Biochemist: The target is an XRE family transcriptional regulator from Paenibacillus: MNKVNKYRFYESIGLRELRRSRGLSVEAAALLIGIKEDQLCRYEENPSDTPVSLALRIASVLNCDYDLITFAEK

The starting nanobody, numbered sequentially along its chain, is: QVQLQESGGGLVQAGGSLRLSCAGSGRTSSIEPMAWFRQAPGKEREFVSSIKWDSGRTVYRDSVKGRFTIARDNAANAVYLQMNSLKPEDTAVYYCAAWLPGEPPGYWGQGTQVTVSS

In silico complex, binder last:
Amino acid sequence: MNKVNKYRFYESIGLRELRRSRGLSVEAAALLIGIKEDQLCRYEENPSDTPVSLALRIASVLNCDYDLITFAEK
Amino acid sequence: QVQLQESGGGLVQAGGSLRLSCAGSGRTSSIEPMAWFRQAPGKEREFVSSIKWDSGRTVYRDSVKGRFTIARDNAANAVYLQMNSLKPEDTAVYYCAAWLPGEPPGYWGQGTQVTVSS
């Protein structure tokens, strides 16, 4: 968030942080997204590996605009 | 495509019970999974419980385990949330949500108010 923050009005939120803020365990989130728990954990650690269609599904499950979630890392 | 309608909310004393219902219409034969979320004023919408339609597998947020029960009724294309031992912190608008396999967008109901007085 450090150097990009200077140029943006909004800060993006990390995938793990967002999931926890919605009160979702890895189990609950994985069930709703339709993937395995270990897959979700891997995407939370490496968000840029998340396929676009899956990222859109995740945004829907987490009730957050896709553009506000950090899927592409610097 | 899919329309969801919640019902069963209301005002109840702490320790009381309510049963919420979510009826689906439209393209409901493909729904998988369904869930309940809730949102209190000034707070973020948070997960309550979910059910996988085909298997009946359920998941609950920790704070409602043992008090809330999610169940499905295949014949009615409906899901229920039985809420027992209600507490003031359970006060919120409760939303039903559903997803279709492989489709990113979810479908959400308009919500039903649950108010628990102490």
């Amino acid at each position: 968030m450090n150097k990009v923050n200077k140029y943006r009005f909004y800060e993006s939120i990390g995938l793990r942080e967002l999931r926890r803020s919605r009160g979702l365990s890895v189990e609950a989130a994985a069930l709703l997204i339709g993937i395995k728990e270990d897959q979700l954990c891997r995407y939370e650690e490496n968000p840029s590996d998340t396929p676009v269609s899956l990222a859109l599904r995740i945004a829907s499950v987490l009730n957050c605009d896709y553009d506000l979630i950090t899927f592409a890392e610097k | 495509q899919v329309q969801l309608q919640e019902s069963g909310g209301g005002l109840v004393q702490a320790g009381g019970s309510l049963r919420l219902s979510c009826a689906g219409s439209g393209r409901t034969s493909s729904i998988e999974p369904m869930a309940w979320f809730r949102q209190a004023p000034g707070k973020e919408r948070e997960f309550v419980s979910s059910i996988k339609w085909d298997s009946g597998r359920t998941v609950y947020r920790d704070s409602v385990k043992g008090r809330f029960t999610i169940a499905r009724d295949n014949a009615a294309n409906a899901v229920y949330l039985q809420m027992n031992s209600l507490k003031p912190e359970d006060t919120a608008v409760y939303y039903c949500a559903a997803w279709l396999p492989g489709e990113p967008p979810g479908y959400w109901g308009q919500g039903t108010q649950v108010t628990v007085s102490s």

Structural biologist: Every structure and outcome here comes from computed predictions rather than measurements.

Biochemist: Assuming the A35→G variant were built, would it be expected to outbind the starting design?

Structural biologist: Probably not; it would fall far short. The binder's A35, in CDR1, rests against target L32, and with glycine no reliable binding pose emerges. That single methyl group may fill an important hydrophobic gap.

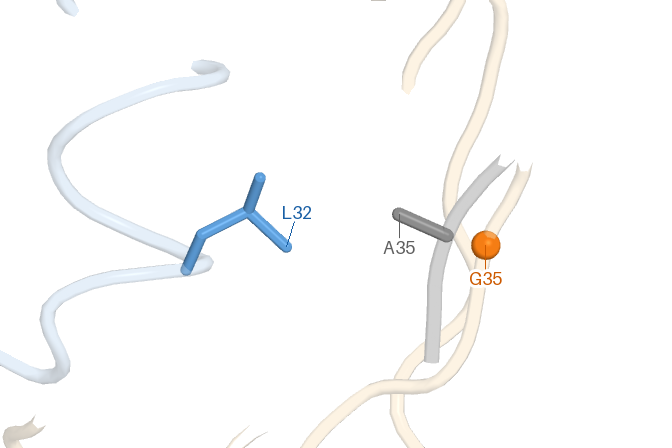
A35→G beside target L32, overlaid on the earlier pose, with the old side chain gray, the new one orange and target residues blue. These views use one predicted model apiece and draw its polar contacts as dashes; the text follows the consensus of the predictions, so the two can differ.

Biochemist: With R57→S in the binder, is predicted binding tightened or loosened?

Structural biologist: Greatly loosened, by the look of it. This CDR2 arginine forms salt bridges with target E27 and E37 and lies against L31. Serine has neither the charge nor the reach, which may be why the complex becomes uncertain.

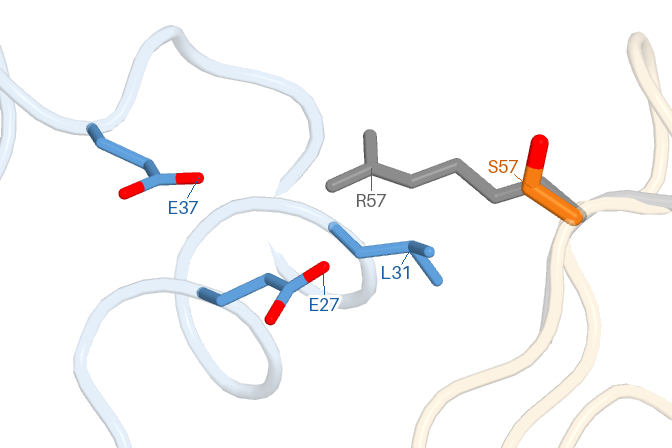
Binder R57→S, overlaid on the earlier pose, with target E27, L31 and E37.

Biochemist: True or false: W99→R + G106→A would cost the binder some predicted binding.

Structural biologist: True, much is lost. In CDR3, W99 contacts target L32, R57 and V61 and hydrogen-bonds to S60, as does the backbone of G106. The variant finds no convincing pose. A positive charge near target R57 looks unfavorable, but either mutation could be responsible.

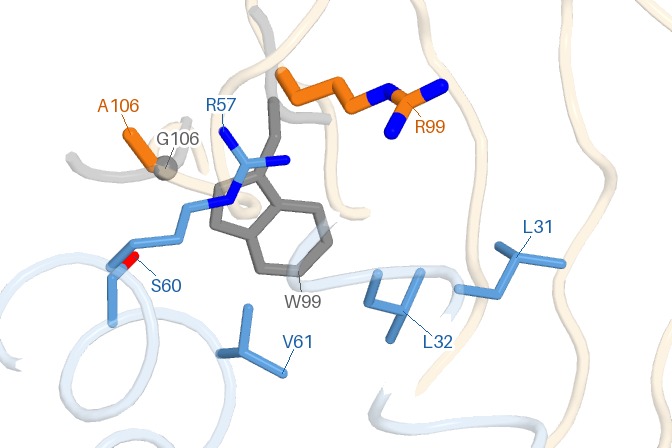
W99→R + G106→A, overlaid on the earlier pose, with target L31, L32, R57, S60 and V61.

Biochemist: Would S50→R + P105→V be expected to beat the current lead?

Structural biologist: Probably not; it trails badly. The binder's S50, in CDR2, sits against target L32, while P105 in CDR3 only grazes S60. No dependable pose remains. I suspect the bulky charge beside a leucine, though the mutations aren't separated.

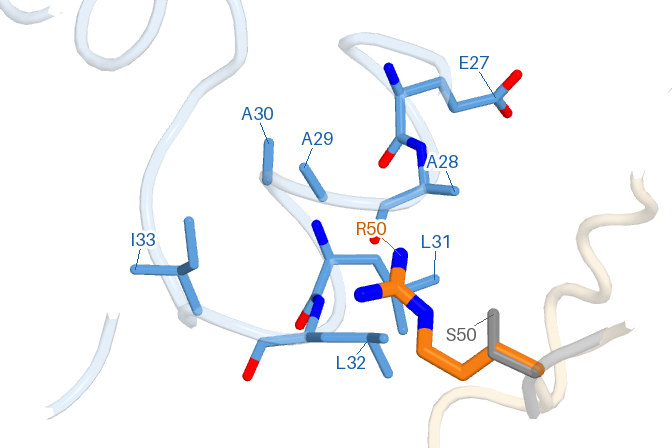
S50→R, overlaid on the earlier pose, with target residues E27 through I33.

Biochemist: Does P33→W + G106→Q tighten or loosen modelled binding?

Structural biologist: It appears to loosen it sharply. P33, in CDR1, nestles against target L31 and L32, and G106 supplies its backbone bond to S60. Both replacements are much larger, so crowding at either site could explain why the binder has no clear placement.

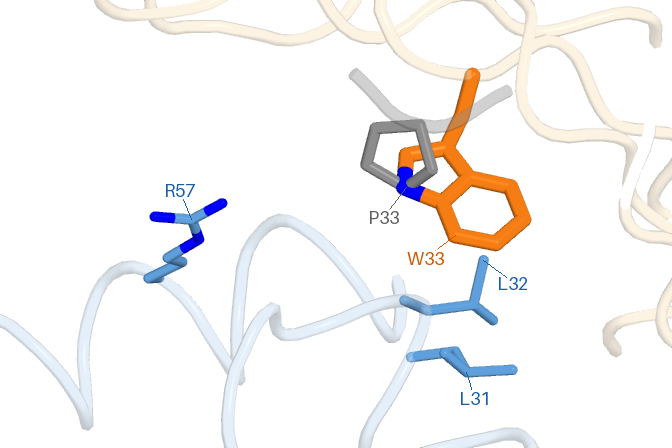
P33→W with target L31, L32 and R57.

Biochemist: True or false: G102→T would reduce predicted binding.

Structural biologist: False; binding is retained at about the same level, and the lead stays. This CDR3 glycine only brushes target R57, and threonine makes no consistent contact, so there seems little to gain or lose.

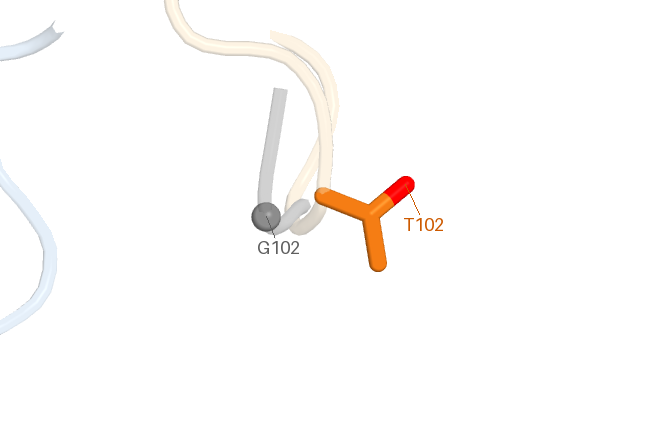
G102→T, with no target residue near enough to be drawn.

Biochemist: If P104→L were built, would you expect it to outdo the current lead?

Structural biologist: Probably not; it would fall short. P104, in CDR3, lies against target L56 and R57, with a backbone hydrogen bond to S60. Leucine keeps L56 and that bond but loses R57. Elsewhere, binder W108 gains contact with target N63, while binder A35 leaves L32. Proline's compact ring may seat the loop better.

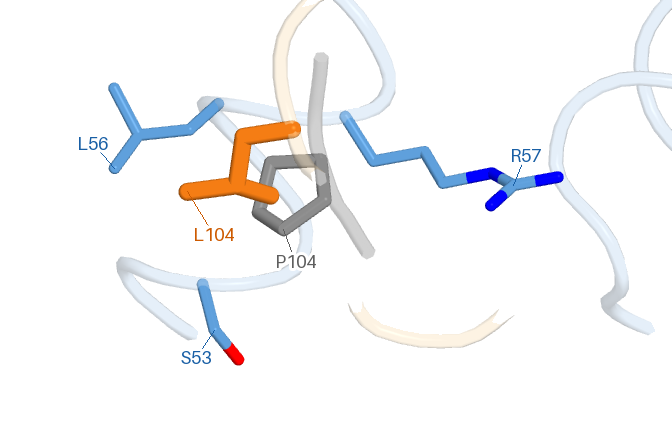
P104→L with target S53, L56 and R57.

Biochemist: With R57→K in the binder, is predicted binding tighter or looser?

Structural biologist: Seemingly neither, so arginine stays. Lysine keeps the salt bridge to target E27 and the contact with L31, giving up only E37. Taken with the serine trial, that suggests a long, positive side chain matters here, while the second bridge is dispensable.

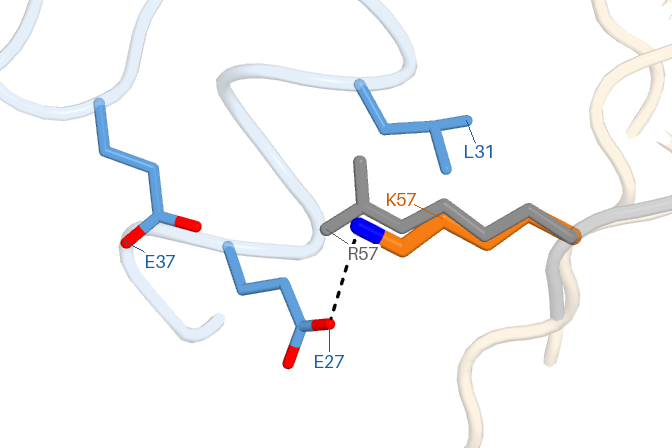
Binder R57→K with target E27, L31 and E37.

Biochemist: True or false: L100→G + G102→P would sacrifice some predicted binding.

Structural biologist: True, and the loss is large. The binder's L100 hydrogen-bonds through its backbone to target R57, which G102 merely skims. The variant has no trustworthy pose. Adding flexibility at one position and rigidity at the other may reshape CDR3, but I can't apportion the blame.

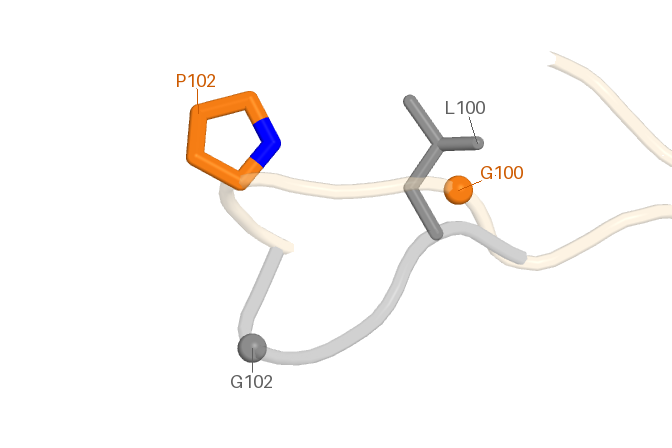
L100→G + G102→P, overlaid on the earlier pose, with no target residue near enough to be drawn.

Biochemist: Would G102→Y + P105→G be expected to bind better than the current lead?

Structural biologist: Most likely, yes, and both mutations are carried forward. The contacts don't explain it: Y102 has no persistent target partner, and G105 grazes target S60 just as proline does. CDR3 may settle more comfortably, but neither mutation can be credited alone.

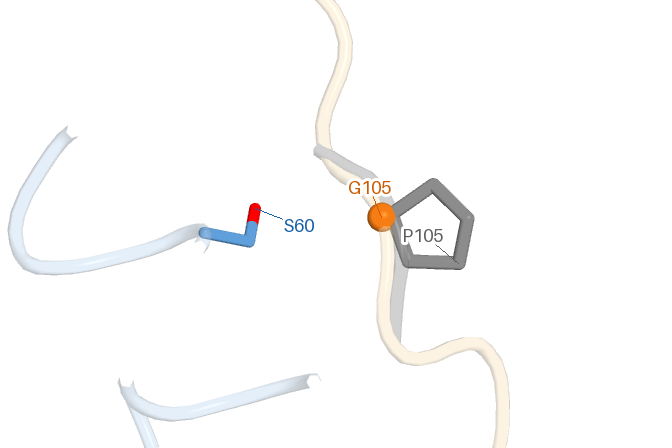
P105→G with target S60.

Biochemist: With W99→L, does modelled binding tighten or loosen?

Structural biologist: It looks far looser, with no reliable pose. Leucine is hydrophobic, but probably cannot span target L32, R57 and V61 as the indole ring does, and its side chain cannot hydrogen-bond to S60.

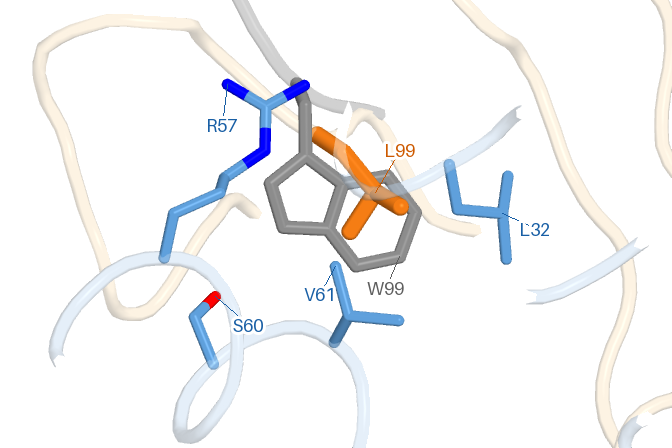
W99→L, overlaid on the earlier pose, with target L32, R57, S60 and V61.

Biochemist: True or false: S50→M would cost some predicted binding.

Structural biologist: False; it gains binding and becomes the current lead. Serine touches only target L32, whereas methionine reaches both L31 and L32. A flexible, nonpolar chain plausibly suits those leucines better than a hydroxyl. Meanwhile, binder R45 picks up target N63, and binder R57 loses its bridge to E37.

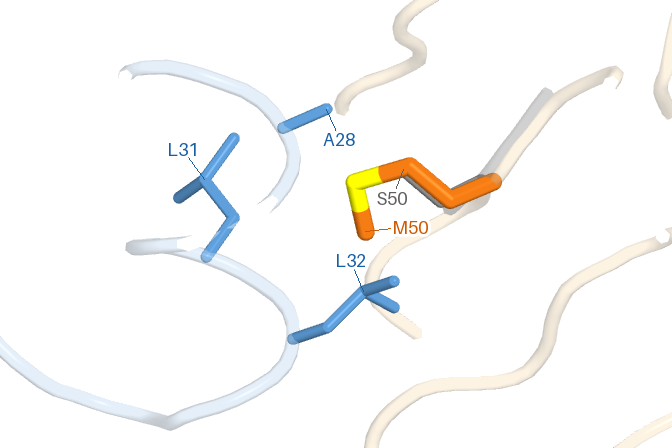
S50→M with target A28, L31 and L32.

Biochemist: Assuming G105→D were built, would it be expected to surpass the current lead?

Structural biologist: Probably not; they'd be even, so glycine stays. Aspartate, like glycine, makes only glancing contact with target S60. This peripheral position apparently tolerates a charge without benefiting from it.

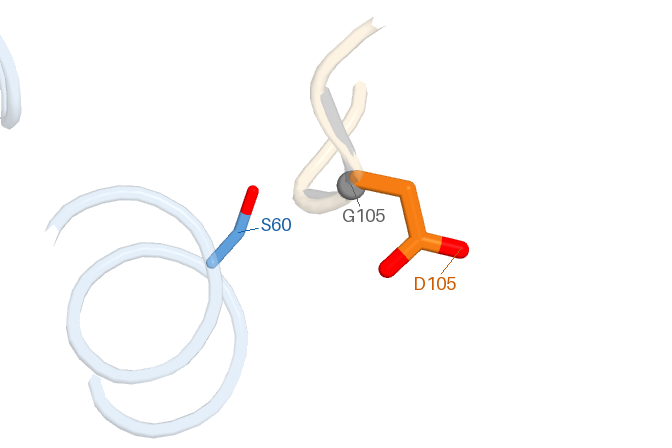
G105→D with target S60.

Biochemist: Is predicted binding tightened or loosened by M50→K?

Structural biologist: Loosened severely, it seems, and the pose becomes uncertain. Lysine is similar in length to methionine but would bring a charge against target L31 and L32. Burying a charge is costly, which could also account for the earlier variant with arginine here.

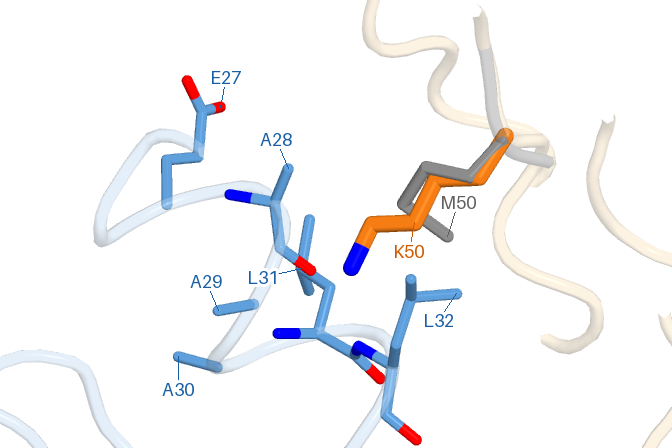
M50→K, overlaid on the earlier pose, with target residues E27 through L32.

Biochemist: True or false: G106→Q alone would weaken modelled binding.

Structural biologist: True, by a lot, and no convincing pose survives. The backbone bond from G106 to target S60 may need a close approach or a conformation that favors glycine. This mutation could be enough to explain the earlier paired result, leaving the effect of P33→W unknown.

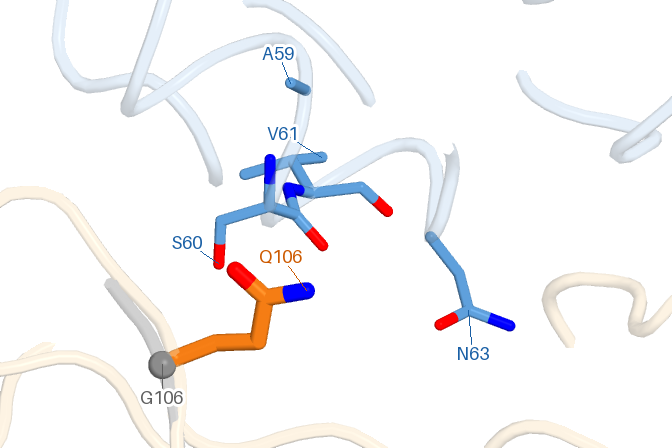
G106→Q, overlaid on the earlier pose, with target A59, S60, V61 and N63.

Biochemist: Now that the current lead carries M50, would W99→L be expected to beat it?

Structural biologist: Probably not; it again falls far short, without a clear pose. Methionine's extra packing evidently cannot replace tryptophan's contacts with target L32, R57, S60 and V61.

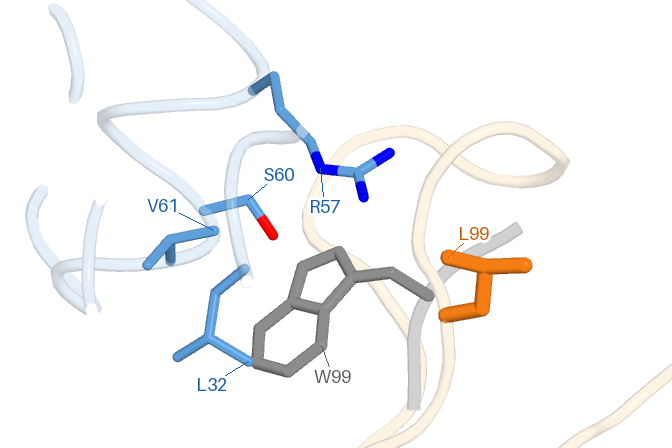
W99→L in the M50 design, overlaid on the earlier pose, with target L32, R57, S60 and V61.

Biochemist: With K52→S + P104→R, is predicted binding tightened or loosened?

Structural biologist: Much loosened, by the look of it. K52, in CDR2, only skims target L31 in the current lead, and serine makes no lasting contact. R104 keeps target L56 but loses R57, as leucine does. Repulsion between the arginines is plausible, although K52→S may contribute too.

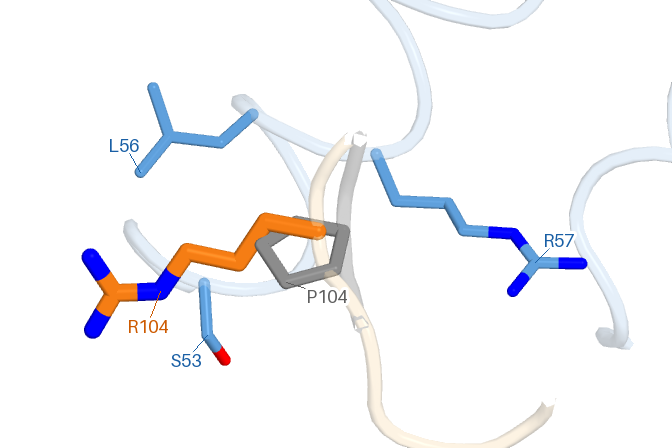
P104→R with target S53, L56 and R57.

Biochemist: True or false: P33→M would cost the binder some predicted binding.

Structural biologist: True, a great deal. Methionine touches target L32 just as proline does, but the surroundings shift. Binder E32 gains a salt bridge to target R57, and binder V59 reaches L31. However, framework F37 loses target L32, and framework F47 loses both A28 and its backbone hydrogen bond to R22. The longer side chain may lever the framework away.

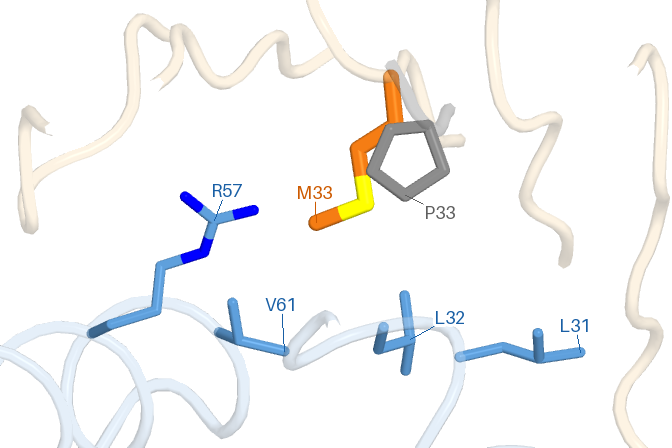
P33→M with target L31, L32, R57 and V61.

Biochemist: Would a G106→Y variant be expected to improve on the current lead?

Structural biologist: Probably not; it would be far behind, with no dependable pose. A bulky ring may prevent the backbone from reaching target S60. Every variant replacing this glycine fares badly, consistent with a very tight fit.

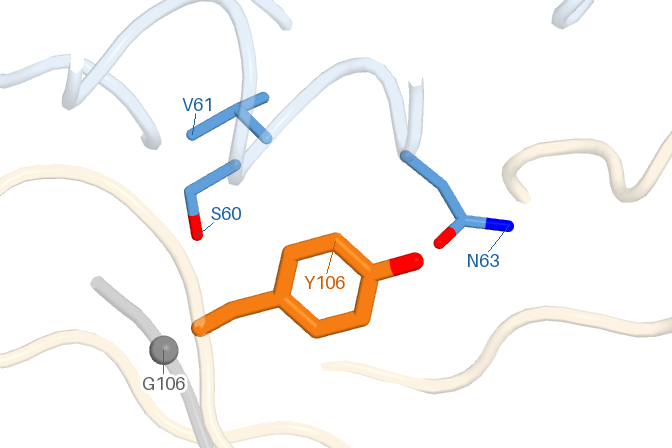
G106→Y, overlaid on the earlier pose, with target S60, V61 and N63.

Biochemist: Which design comes out best overall?

Structural biologist: The one carrying S50→M + G102→Y + P105→G. Its predicted binding is far better than the start's, though the modelled interface is only moderately certain. Its sequence is: QVQLQESGGGLVQAGGSLRLSCAGSGRTSSIEPMAWFRQAPGKEREFVSMIKWDSGRTVYRDSVKGRFTIARDNAANAVYLQMNSLKPEDTAVYYCAAWLPYEPGGYWGQGTQVTVSS

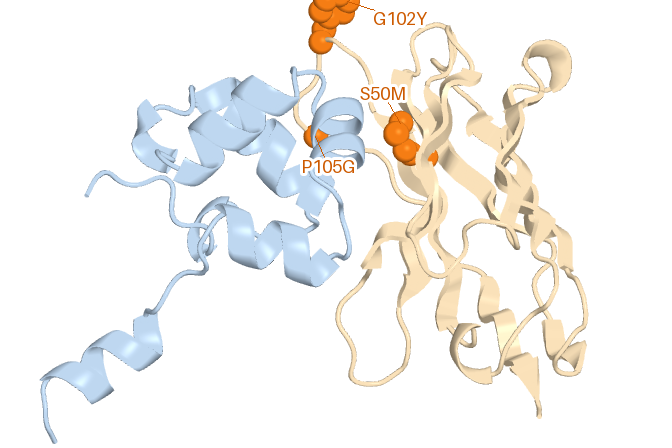
The final complex, with the target pale blue, the binder pale orange and side chains that differ from the start as orange spheres.

Biochemist: So what does this target want from a binder?

Structural biologist: The predictions favor a snug, nonpolar surround for target L32, built from binder P33, A35, F37, F47, M50 and W99, with methionine also covering L31. Alongside it, they favor arginine or lysine at binder position 57 to pair with target E27. In the framework, E44 and the F47 backbone hold target R22, though neither is mutated in these trials.

In CDR3, they favor tryptophan at 99, proline at 104 against target L56 and R57, and glycine at 106 beside S60, with the backbones of L100 and E103 bonding to target R57. Positions 102 and 105 have more latitude, and tyrosine and glycine there help as a pair.

They argue against a positive charge at binder position 50, shrinking A35, R57 or W99, enlarging P33 or G106, and replacing P104.